A binder for this site has to cover a patch that offers little hydrophobic bulk and a good deal of negative charge. The target is a DUF2267 domain-containing protein from Kitasatospora, possibly just one domain of it, and the site mixes acidic side chains, a few nonpolar ones and a glycine-rich stretch of exposed backbone. The starting design is an 86-residue helical minibinder. All structures and outcomes here are computed by a predictive model, with nothing measured in a lab.

Target sequence: MGVNTVDYPAFLASVRTAGGYEDNQGADQAVRTVLGVLGERLGAGSAENLAAQLPEPAAEYAVPEDDQQAAGWGIEEFLTRLADLGDTTVDEAAIDASAVLGTVAESIDGGELNAVLSRLPTGYADYFGHPELA

Starting design: LFEEIEEFLRRRMPSVSDEDFEEMIRALREEAEEGSGSMSAFVRIYQVFRAHARRIAAAGELGEEEVRRLAAEFASFLVERYRRLA

Computed backbone of the complex, before any changes:
């Protein structure tokens, strides 16, 4: 069994602070929504690699349930899907994405972050807080 | 940017006490002056607003639905400005 490097309460506290959520339930809902859509965007294999470095339940949120769909969404379509699933506006979804993905980027090693970003088109890296550097 | 933030919020938060409004505005000014044009900089401004709005609502000066509506409007205000810089 792999060992998580960050426990979920610490992960969730970071997300709560980054996104200004009122309580842990709101922050947890944002994590579930953002990671769920990201997992569908990445597809099961890539999503499972990412999930291996996340604490439970975040790891479970990130793995697609029954549909393995490798999507080709750019950042705008990703945010629209977040807004629909989370019942928010697209602009609020952008805030949620930045809060959650920024925390993910801090929680996984640089090799896995690079692998994730390499599968994503232009526009996502800013939401992970890590525009690529030469 | 900060002057537009203050005007936006003052028009939408008339029920908030002067003390609480000024405290929020002072914190937002500081954050906006440090900001870059990045998405994370705009998220930090939004975070300051949400923290203060939560305290203001807990004090009974705003209802929960009012806070939700303001948060959505403020997020839109900030993200629209981010997109103009992109």
């Amino acid at each position: 069994m792999g060992v998580n490097t960050v426990d979920y309460p610490a992960f969730l506290a970071s997300v709560r602070t980054a996104g200004g959520y009122e309580d842990n339930q709101g922050a947890d809902q944002a994590v579930r929504t953002v990671l769920g859509v990201l997992g569908e965007r990445l597809g099961a294999g890539s999503a499972e690699n990412l999930a291996a470095q996340l604490p439970e339940p975040a790891a479970e949120y990130a793995v697609p349930e029954d549909d393995q769909q490798a999507a080709g969404w750019g950042i705008e379509e990703f945010l629209t899907r977040l807004a629909d699933l989370g019942d928010t506006t697209v602009d609020e979804a952008a805030i949620d994405a930045s809060a959650v993905l920024g925390t993910v980027a801090e929680s996984i090693d640089g090799g896995e972050l690079n692998a994730v970003l390499s599968r994503l088109p232009t526009g996502y890296a800013d939401y992970f807080g890590h525009p690529e550097l030469a | 940017l900060f002057e537009e933030i203050e005007e936006f919020l003052r028009r939408r938060m008339p029920s908030v006490s002067d003390e609480d409004f000024e405290e929020m505005i002072r914190a937002l000014r500081e954050e906006a002056e440090e900001g870059s044009g990045s998405m994370s900089a705009f998220v930090r401004i939004y975070q300051v607003f949400r923290a203060h709005a939560r305290r203001i609502a807990a004090a009974g000066e705003l209802g929960e639905e009012e806070v939700r509506r303001l948060a959505a409007e403020f997020a839109s205000f900030l993200v629209e400005r981010y997109r103009r810089l992109a």

The binder meets the target with helices 3 and 4. Helix 3 runs from the target's Tyr127, past Ala94, Ile95 and Ser98, to the helix end and loop spanning Thr17 to Glu22. Helix 4 faces the target's Asp91 and Asp126. Substitutions are always in the binder, and each trial is made on, and compared with, the best design so far.

Trial 1 is Met39→Ala, in helix 3, where the methionine rests against the target's Ala94 and Tyr127. The variant's predicted grip on the target loosens sharply. The model no longer settles on a reliable pose, which suggests that a methyl group cannot fill the space the methionine occupied.

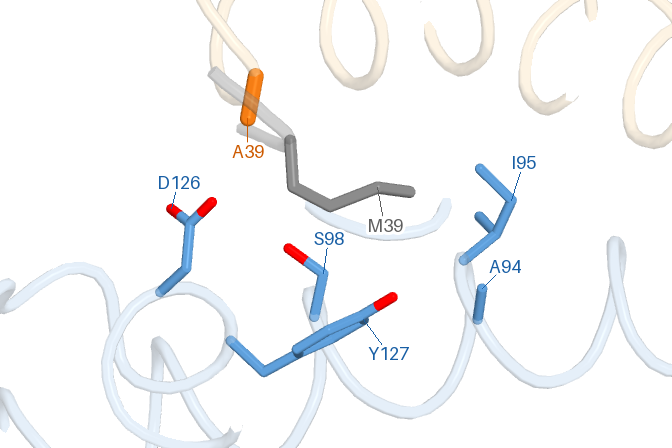
Met39→Ala laid onto the earlier design's pose near Ala94, Ser98 and Tyr127, with the old side chain gray, the new one orange and target residues blue. In every panel, a dashed line is a polar contact in that particular model; the text counts only contacts that most of the models share.

Trial 2 is Val79→Met, in helix 4, where the valine lies against the target's Asp91. The predicted outcome is a tighter binder. Methionine keeps that contact and reaches the target's Ala94, probably because its longer, flexible chain covers surface that valine cannot. The binder's Met39 also gains contact with Ile95 and its Tyr82 packs against Asp126, while its Gln47 eases off Ala18. Met79 is carried forward.

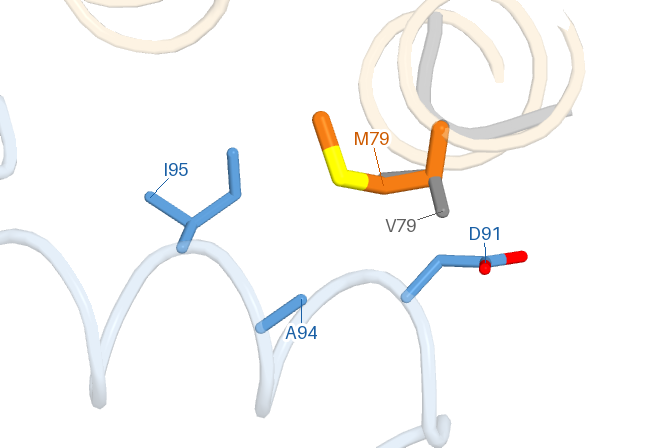
Val79→Met beside the target's Asp91, Ala94 and Ile95.

Trial 3 is Arg50→Gln, in helix 3, where the arginine leans on the target's Gly20. With this substitution, the target is expected to find the binder much the same partner. Glutamine only grazes Gly20, so that packing appears to contribute little. Arg50 stays.

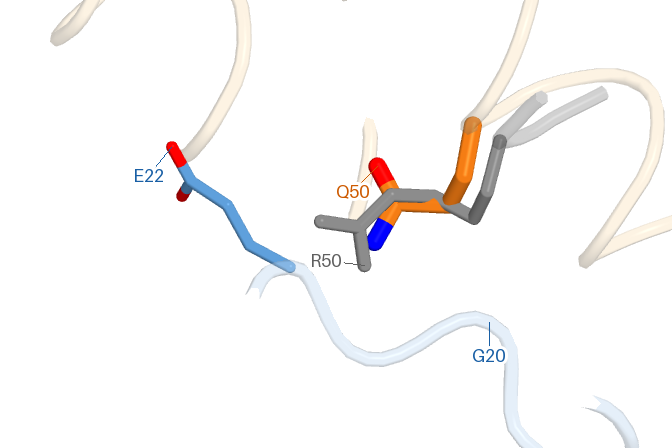
Arg50→Gln near the target's Gly20 and Glu22.

Trial 4, Arg50→Lys, replaces the same arginine against Gly20 while keeping its charge. The modelled grip neither tightens nor loosens. Lysine also just brushes Gly20, and since charged and neutral replacements fare alike, charge here seems unimportant in this design. Arg50 again stays.

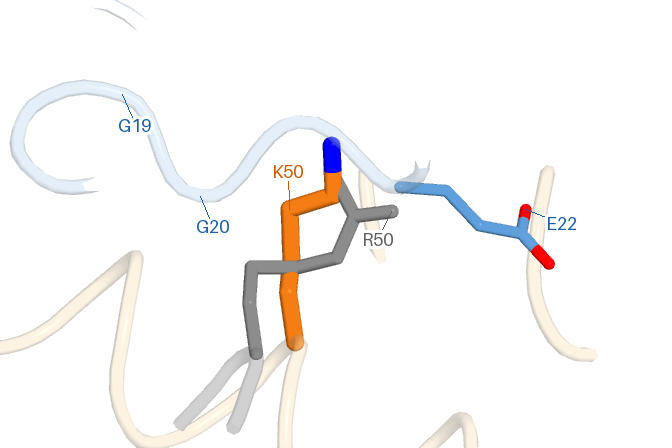
Arg50→Lys near the target's Gly19, Gly20 and Glu22.

Trial 5 is Arg83→Thr, in helix 4, where the arginine forms a salt bridge with the target's Asp91. The binder is predicted to be looser than the best design so far. Threonine makes no lasting contact, and the binder's Met39 slips off Ile95. A short, neutral side chain can neither reach the carboxylate nor offset its charge, which is the likely cost.

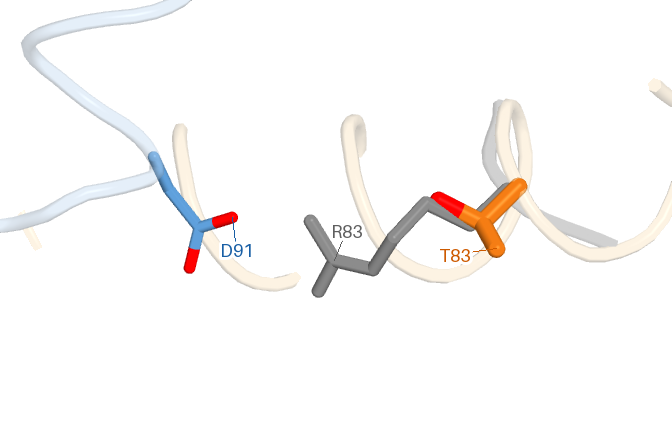
Arg83→Thr opposite the target's Asp91.

Trial 6 is Met39→Phe. The methionine now touches the target's Ala94, Ile95, Ser98, Asp126 and Tyr127, with a backbone hydrogen bond to Asp126. The target is expected to find this variant a much looser partner. Phenylalanine keeps Ala94, Ser98 and Tyr127 but gives up Ile95 and Asp126, and the binder's Ser76, Met79 and Tyr82 all lose packing. The rigid ring may prop helix 4 away from the target, so shape seems to matter here as well as hydrophobicity.

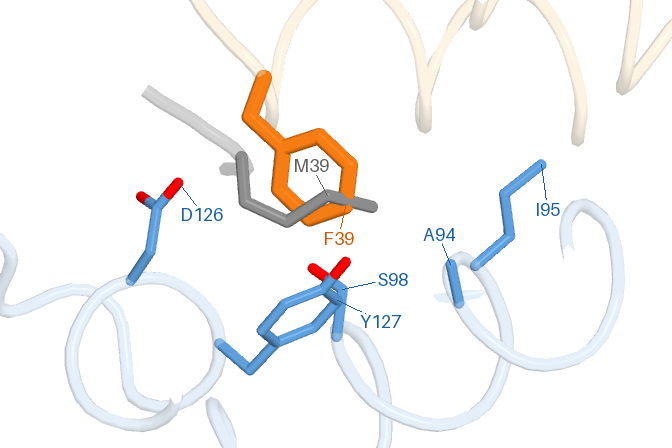
Met39→Phe among the target's Ala94, Ile95, Ser98, Asp126 and Tyr127.

Trial 7 is Gln47→Ala, in helix 3. The glutamine, which began with hydrogen bonds to the target's backbone, now only skims Thr17, Ala18 and Gly20. The predicted grip tightens greatly. Alanine makes only light contact with Thr17 through Gly20, but the binder's Arg50 gains a hydrogen bond to the Gly19 backbone. Removing a poorly engaged side chain probably lets helix 3 sit closer to the loop. Ala47 is carried forward.

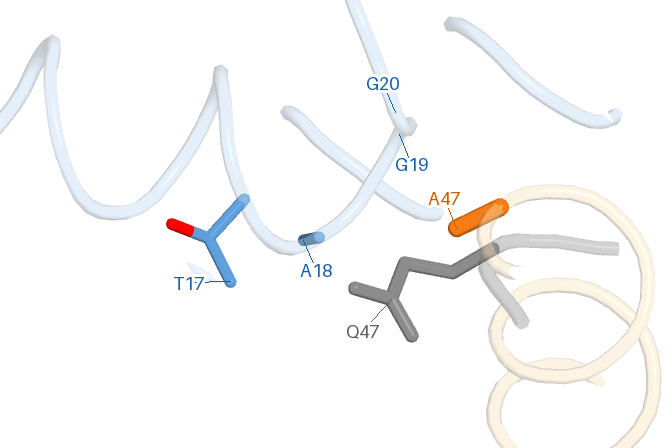
Gln47→Ala facing the target's Thr17, Ala18, Gly19 and Gly20.

Trial 8 is Ser38→Arg/Ala47→Tyr. The serine, in the loop before helix 3, brushes the target's Asp126 and Pro131, and the alanine brushes Thr17 through Gly20. The computed outcome is a far looser binder. Arg38 packs against Pro131 and forms a salt bridge with Glu132, and Tyr47 lies on Thr17 and Gly20, yet the binder's Arg50 loses its Gly19 hydrogen bond and Gly20 packing. The tyrosine may wedge the helix off the loop, though the two substitutions are not tested apart.

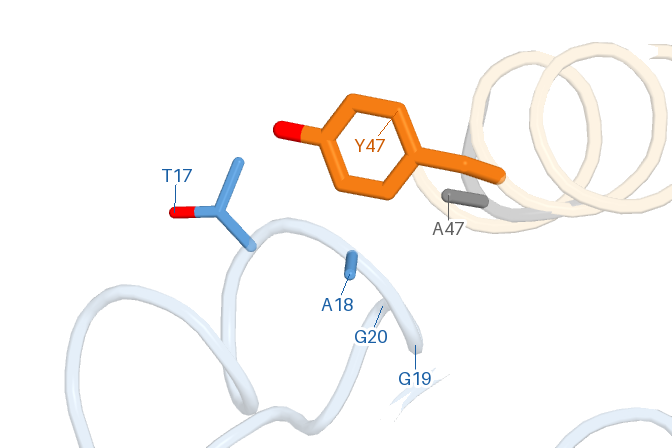
Ala47→Tyr against the target's Thr17 through Gly20.

Trial 9 is Ala57→Lys, further along helix 3, where the alanine has no regular contact with the target. The target is expected to find an unchanged partner. Lysine finds no lasting contact either, so its charge is presumably too remote to matter. The substitution is not kept.

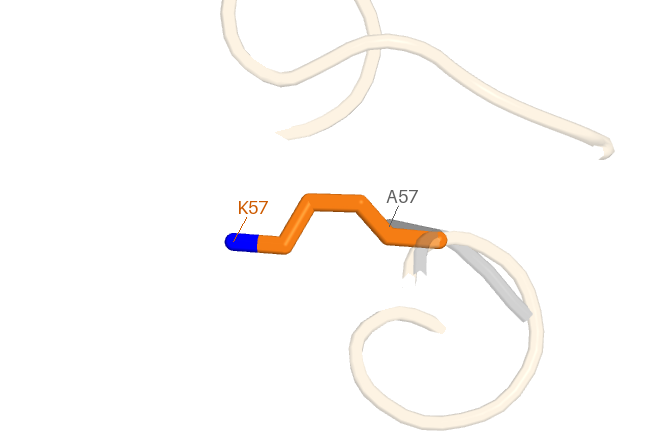
Ala57→Lys, with no target residue close enough to be drawn.

Trial 10 is Met39→His/Arg54→Lys. The methionine sits among the target's Ala94, Ile95, Ser98, Asp126 and Tyr127, while the arginine, in helix 3, hydrogen-bonds to the Gly20 backbone and lies against Glu22. The modelled grip loosens sharply. His39 hydrogen-bonds to Ser98 and touches Asp126 and Tyr127 but leaves Ala94 and Ile95, and Lys54 keeps only Glu22. The binder's Tyr82 loses its packing on Asp126, and gains elsewhere, including an Arg50 salt bridge to the target's Asp96, do not compensate. A polar ring at 39 and the lost hydrogen bond at 54 are both plausible causes.

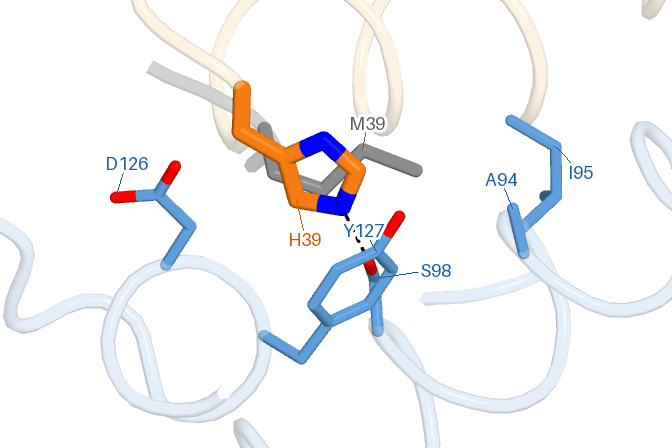
Met39→His among the target's Ala94, Ile95, Ser98, Asp126 and Tyr127.

Trial 11 returns to Arg50→Gln, now that the arginine hydrogen-bonds to the backbone of the target's Gly19 and Gly20 and packs against Gly20. The binder is predicted to be on par with the best design so far. Glutamine retains only the packing. Those hydrogen bonds may therefore be more a sign of a well-seated helix than the source of the gain in trial 7. Arg50 stays.

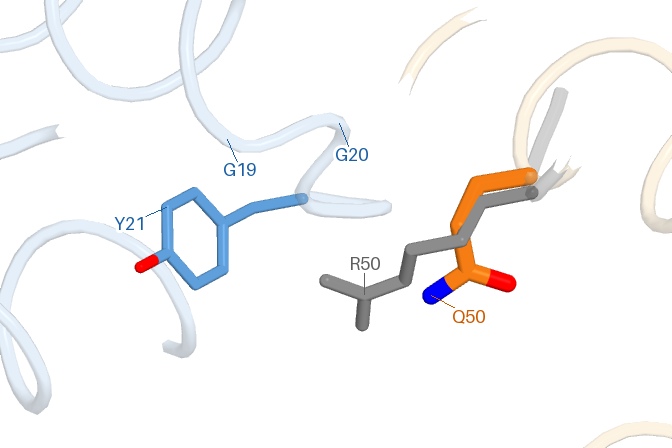
Arg50→Gln beside the target's Gly19, Gly20 and Tyr21.

Trial 12 is Ala47→Ile, at the alanine that lightly touches the target's Thr17 through Gly20. The target is expected to find this a looser partner. Isoleucine packs against Gly19 and Gly20, but the binder's Arg50 loses its Gly19 hydrogen bond and Gly20 packing, and its Ala75 leaves Glu92. The branched side chain probably acts as a spacer, making its own contacts at the expense of the wider fit.

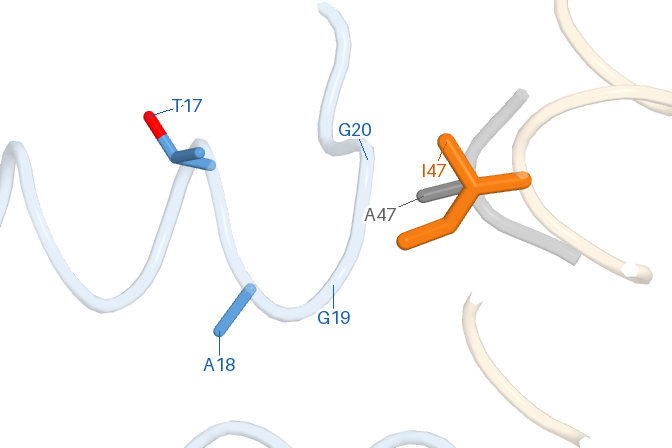
Ala47→Ile against the target's Thr17 through Gly20.

Trial 13 is Ala47→Gly/Arg50→Lys, changing both the alanine beside Thr17 through Gly20 and the arginine bonded to the target's Gly19 and Gly20 backbone. The predicted grip loosens. Gly47 just grazes Gly20, and Lys50 makes only faint contact with both glycines. Because position 50 tolerates earlier changes, suspicion falls on Gly47, which removes a methyl group and tends to destabilize helices, but it is not tested alone.

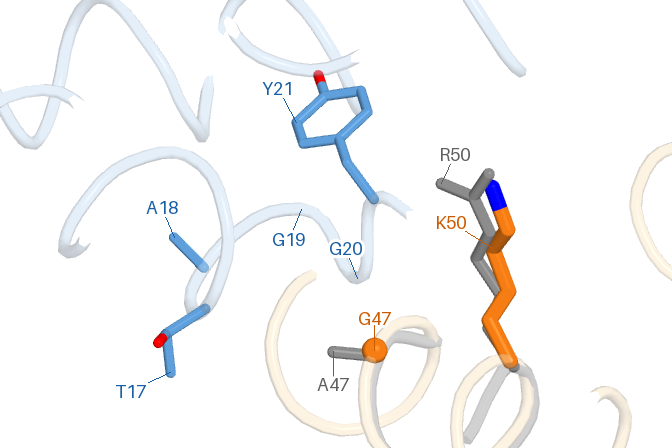
Ala47→Gly/Arg50→Lys facing the target's Thr17 through Tyr21.

Trial 14 is Ala57→Lys/Tyr82→Trp. The alanine is clear of the target, while the tyrosine, in helix 4, both hydrogen-bonds to and packs against the target's Asp126. The computed outcome is a tighter binder. Lys57 remains out of contact, and Trp82 packs against Asp126 without the hydrogen bond. The binder's Met79 gains Ile95, while its Met39 loses Ile95 and the backbone bond to Asp126. Since Ala57→Lys alone makes no difference in trial 9, the gain probably comes from tryptophan, whose broader ring may cover this surface better. Both substitutions are carried forward.

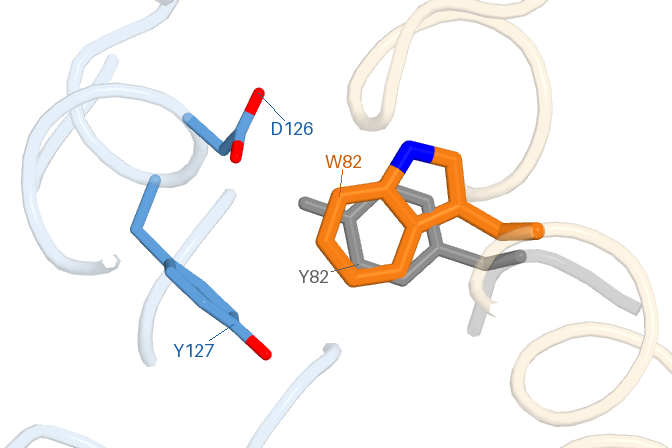
Tyr82→Trp beside the target's Asp126 and Tyr127.

Trial 15 is Tyr46→Ala, in helix 3, where the tyrosine rests on the target's Ile95. The target is expected to find much the same partner. Alanine still touches Ile95, the binder's Ala47 settles onto Gly19 and its Arg50 forms a salt bridge with Asp96, while Met79 loses Ile95. The ring seems dispensable, perhaps because these shifts offset its loss. Tyr46 stays.

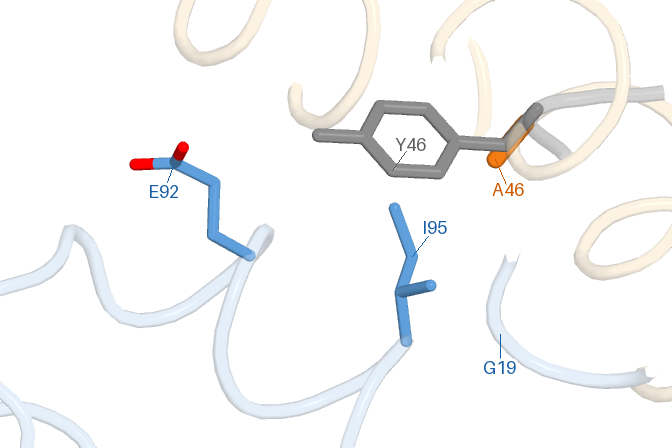
Tyr46→Ala near the target's Gly19, Glu92 and Ile95.

Trial 16 is Ala75→Asn, in helix 4, where the alanine sits against the target's Asp91 and Glu92. The modelled grip loosens sharply. No reliable pose emerges, so there are no new contacts to inspect. A likely reason is that this close approach leaves no room for a larger, polar side chain.

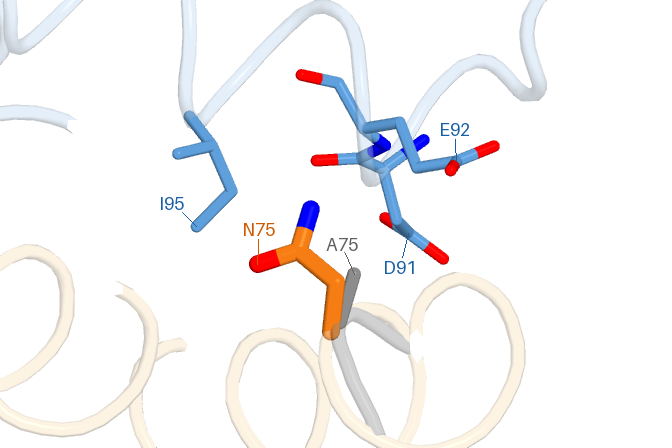
Ala75→Asn laid onto the earlier design's pose near the target's Asp91, Glu92 and Ile95.

Trial 17 is Ser40→Ala, in helix 3, where the serine just brushes the target's Ser98. The binder is predicted to be level with the best design so far. Alanine makes the same faint contact, suggesting that the hydroxyl does little at the interface. Ser40 stays.

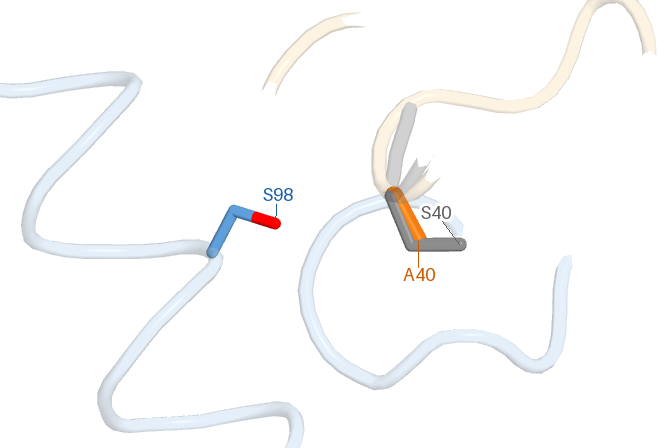
Ser40→Ala next to the target's Ser98.

Trial 18 is Tyr46→Ala/Glu64→Ala/Ala72→Gln. The tyrosine rests on the target's Ile95, and in helix 4 the glutamate is out of contact while the alanine skims Thr89 and Glu92. The target is expected to find an essentially unchanged partner. Ala46 keeps Ile95, with the same neighboring shifts as in trial 15, Ala64 stays clear, and Gln72 packs against Thr89. That peripheral contact apparently adds little, and none of the substitutions is kept.

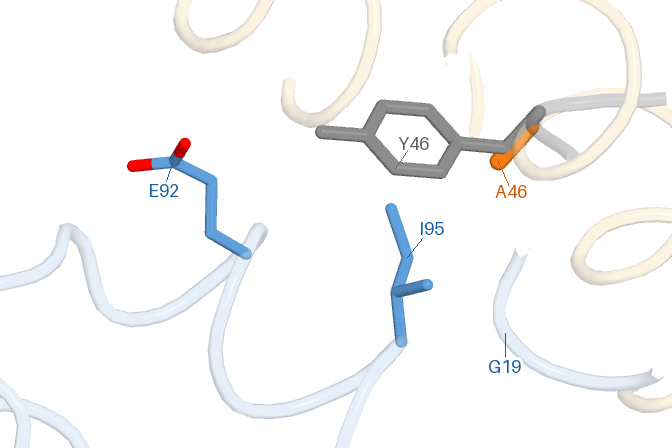
Tyr46→Ala, one of this trial's substitutions, near the target's Gly19, Glu92 and Ile95.

Trial 19 is Met39→Leu/Tyr46→Ala/Ala86→Gln. The methionine lies against the target's Ser98 and Tyr127, the tyrosine rests on Ile95, and the C-terminal alanine has no lasting contact. The predicted grip tightens. Leu39 keeps Ser98 and Tyr127 and adds Asp126, Ala46 keeps Ile95, and Gln86 grazes Asp126. The binder's Val43, Ala47 and Arg50 gain packing on Ser98, Gly19 and Ile95 respectively, while Met79 loses Ile95. Leucine may supply nonpolar bulk in a suitable shape, but its effect cannot be separated from that of Gln86 or from an interplay with Ala46, which is neutral alone. All three are carried forward.

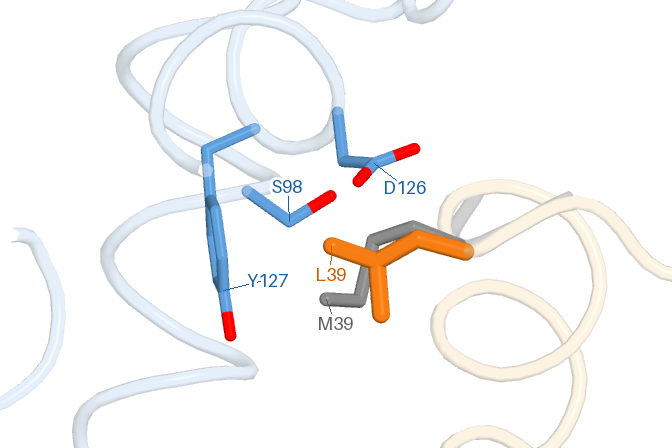
Met39→Leu among the target's Ser98, Asp126 and Tyr127.

The trial 19 variant is the best design overall, with a confidently modelled interface and predicted binding far stronger than the starting design's. It carries Met39→Leu/Tyr46→Ala/Gln47→Ala/Ala57→Lys/Val79→Met/Tyr82→Trp/Ala86→Gln.

Final design: LFEEIEEFLRRRMPSVSDEDFEEMIRALREEAEEGSGSLSAFVRIAAVFRAHARRIKAAGELGEEEVRRLAAEFASFLMERWRRLQ

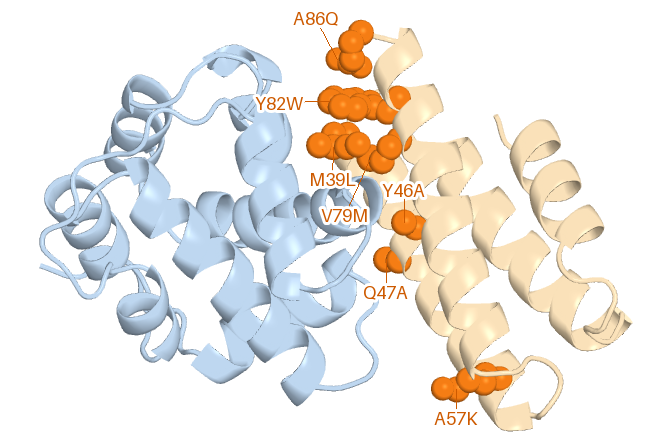
The whole final complex, with the target pale blue, the binder pale orange and the side chains that differ from the start as orange spheres.

For this target, the predictions favor nonpolar reach in some places and very small side chains in others. Binder position 39 suits a medium-sized aliphatic residue, methionine or leucine, against the target's Ser98 and Tyr127. Helix 4 does best with methionine at 79 reaching Ala94, tryptophan at 82 covering Asp126, and arginine at 83 pairing with Asp91. Alanine is favored at 47, facing the glycine-rich loop, and at 75, against Asp91 and Glu92. The binder's Val43, Arg54 and Ser76 also contact the target but are not tested individually, while positions 40, 46, 50 and 57 tolerate the single substitutions tried.

The predictions argue against alanine or a ring at 39, bulk or probably glycine at 47, asparagine at 75, and giving up the salt bridge at 83. Throughout, they favor side chains that let both helices sit close to the target over ones that add a local contact while disturbing their neighbors.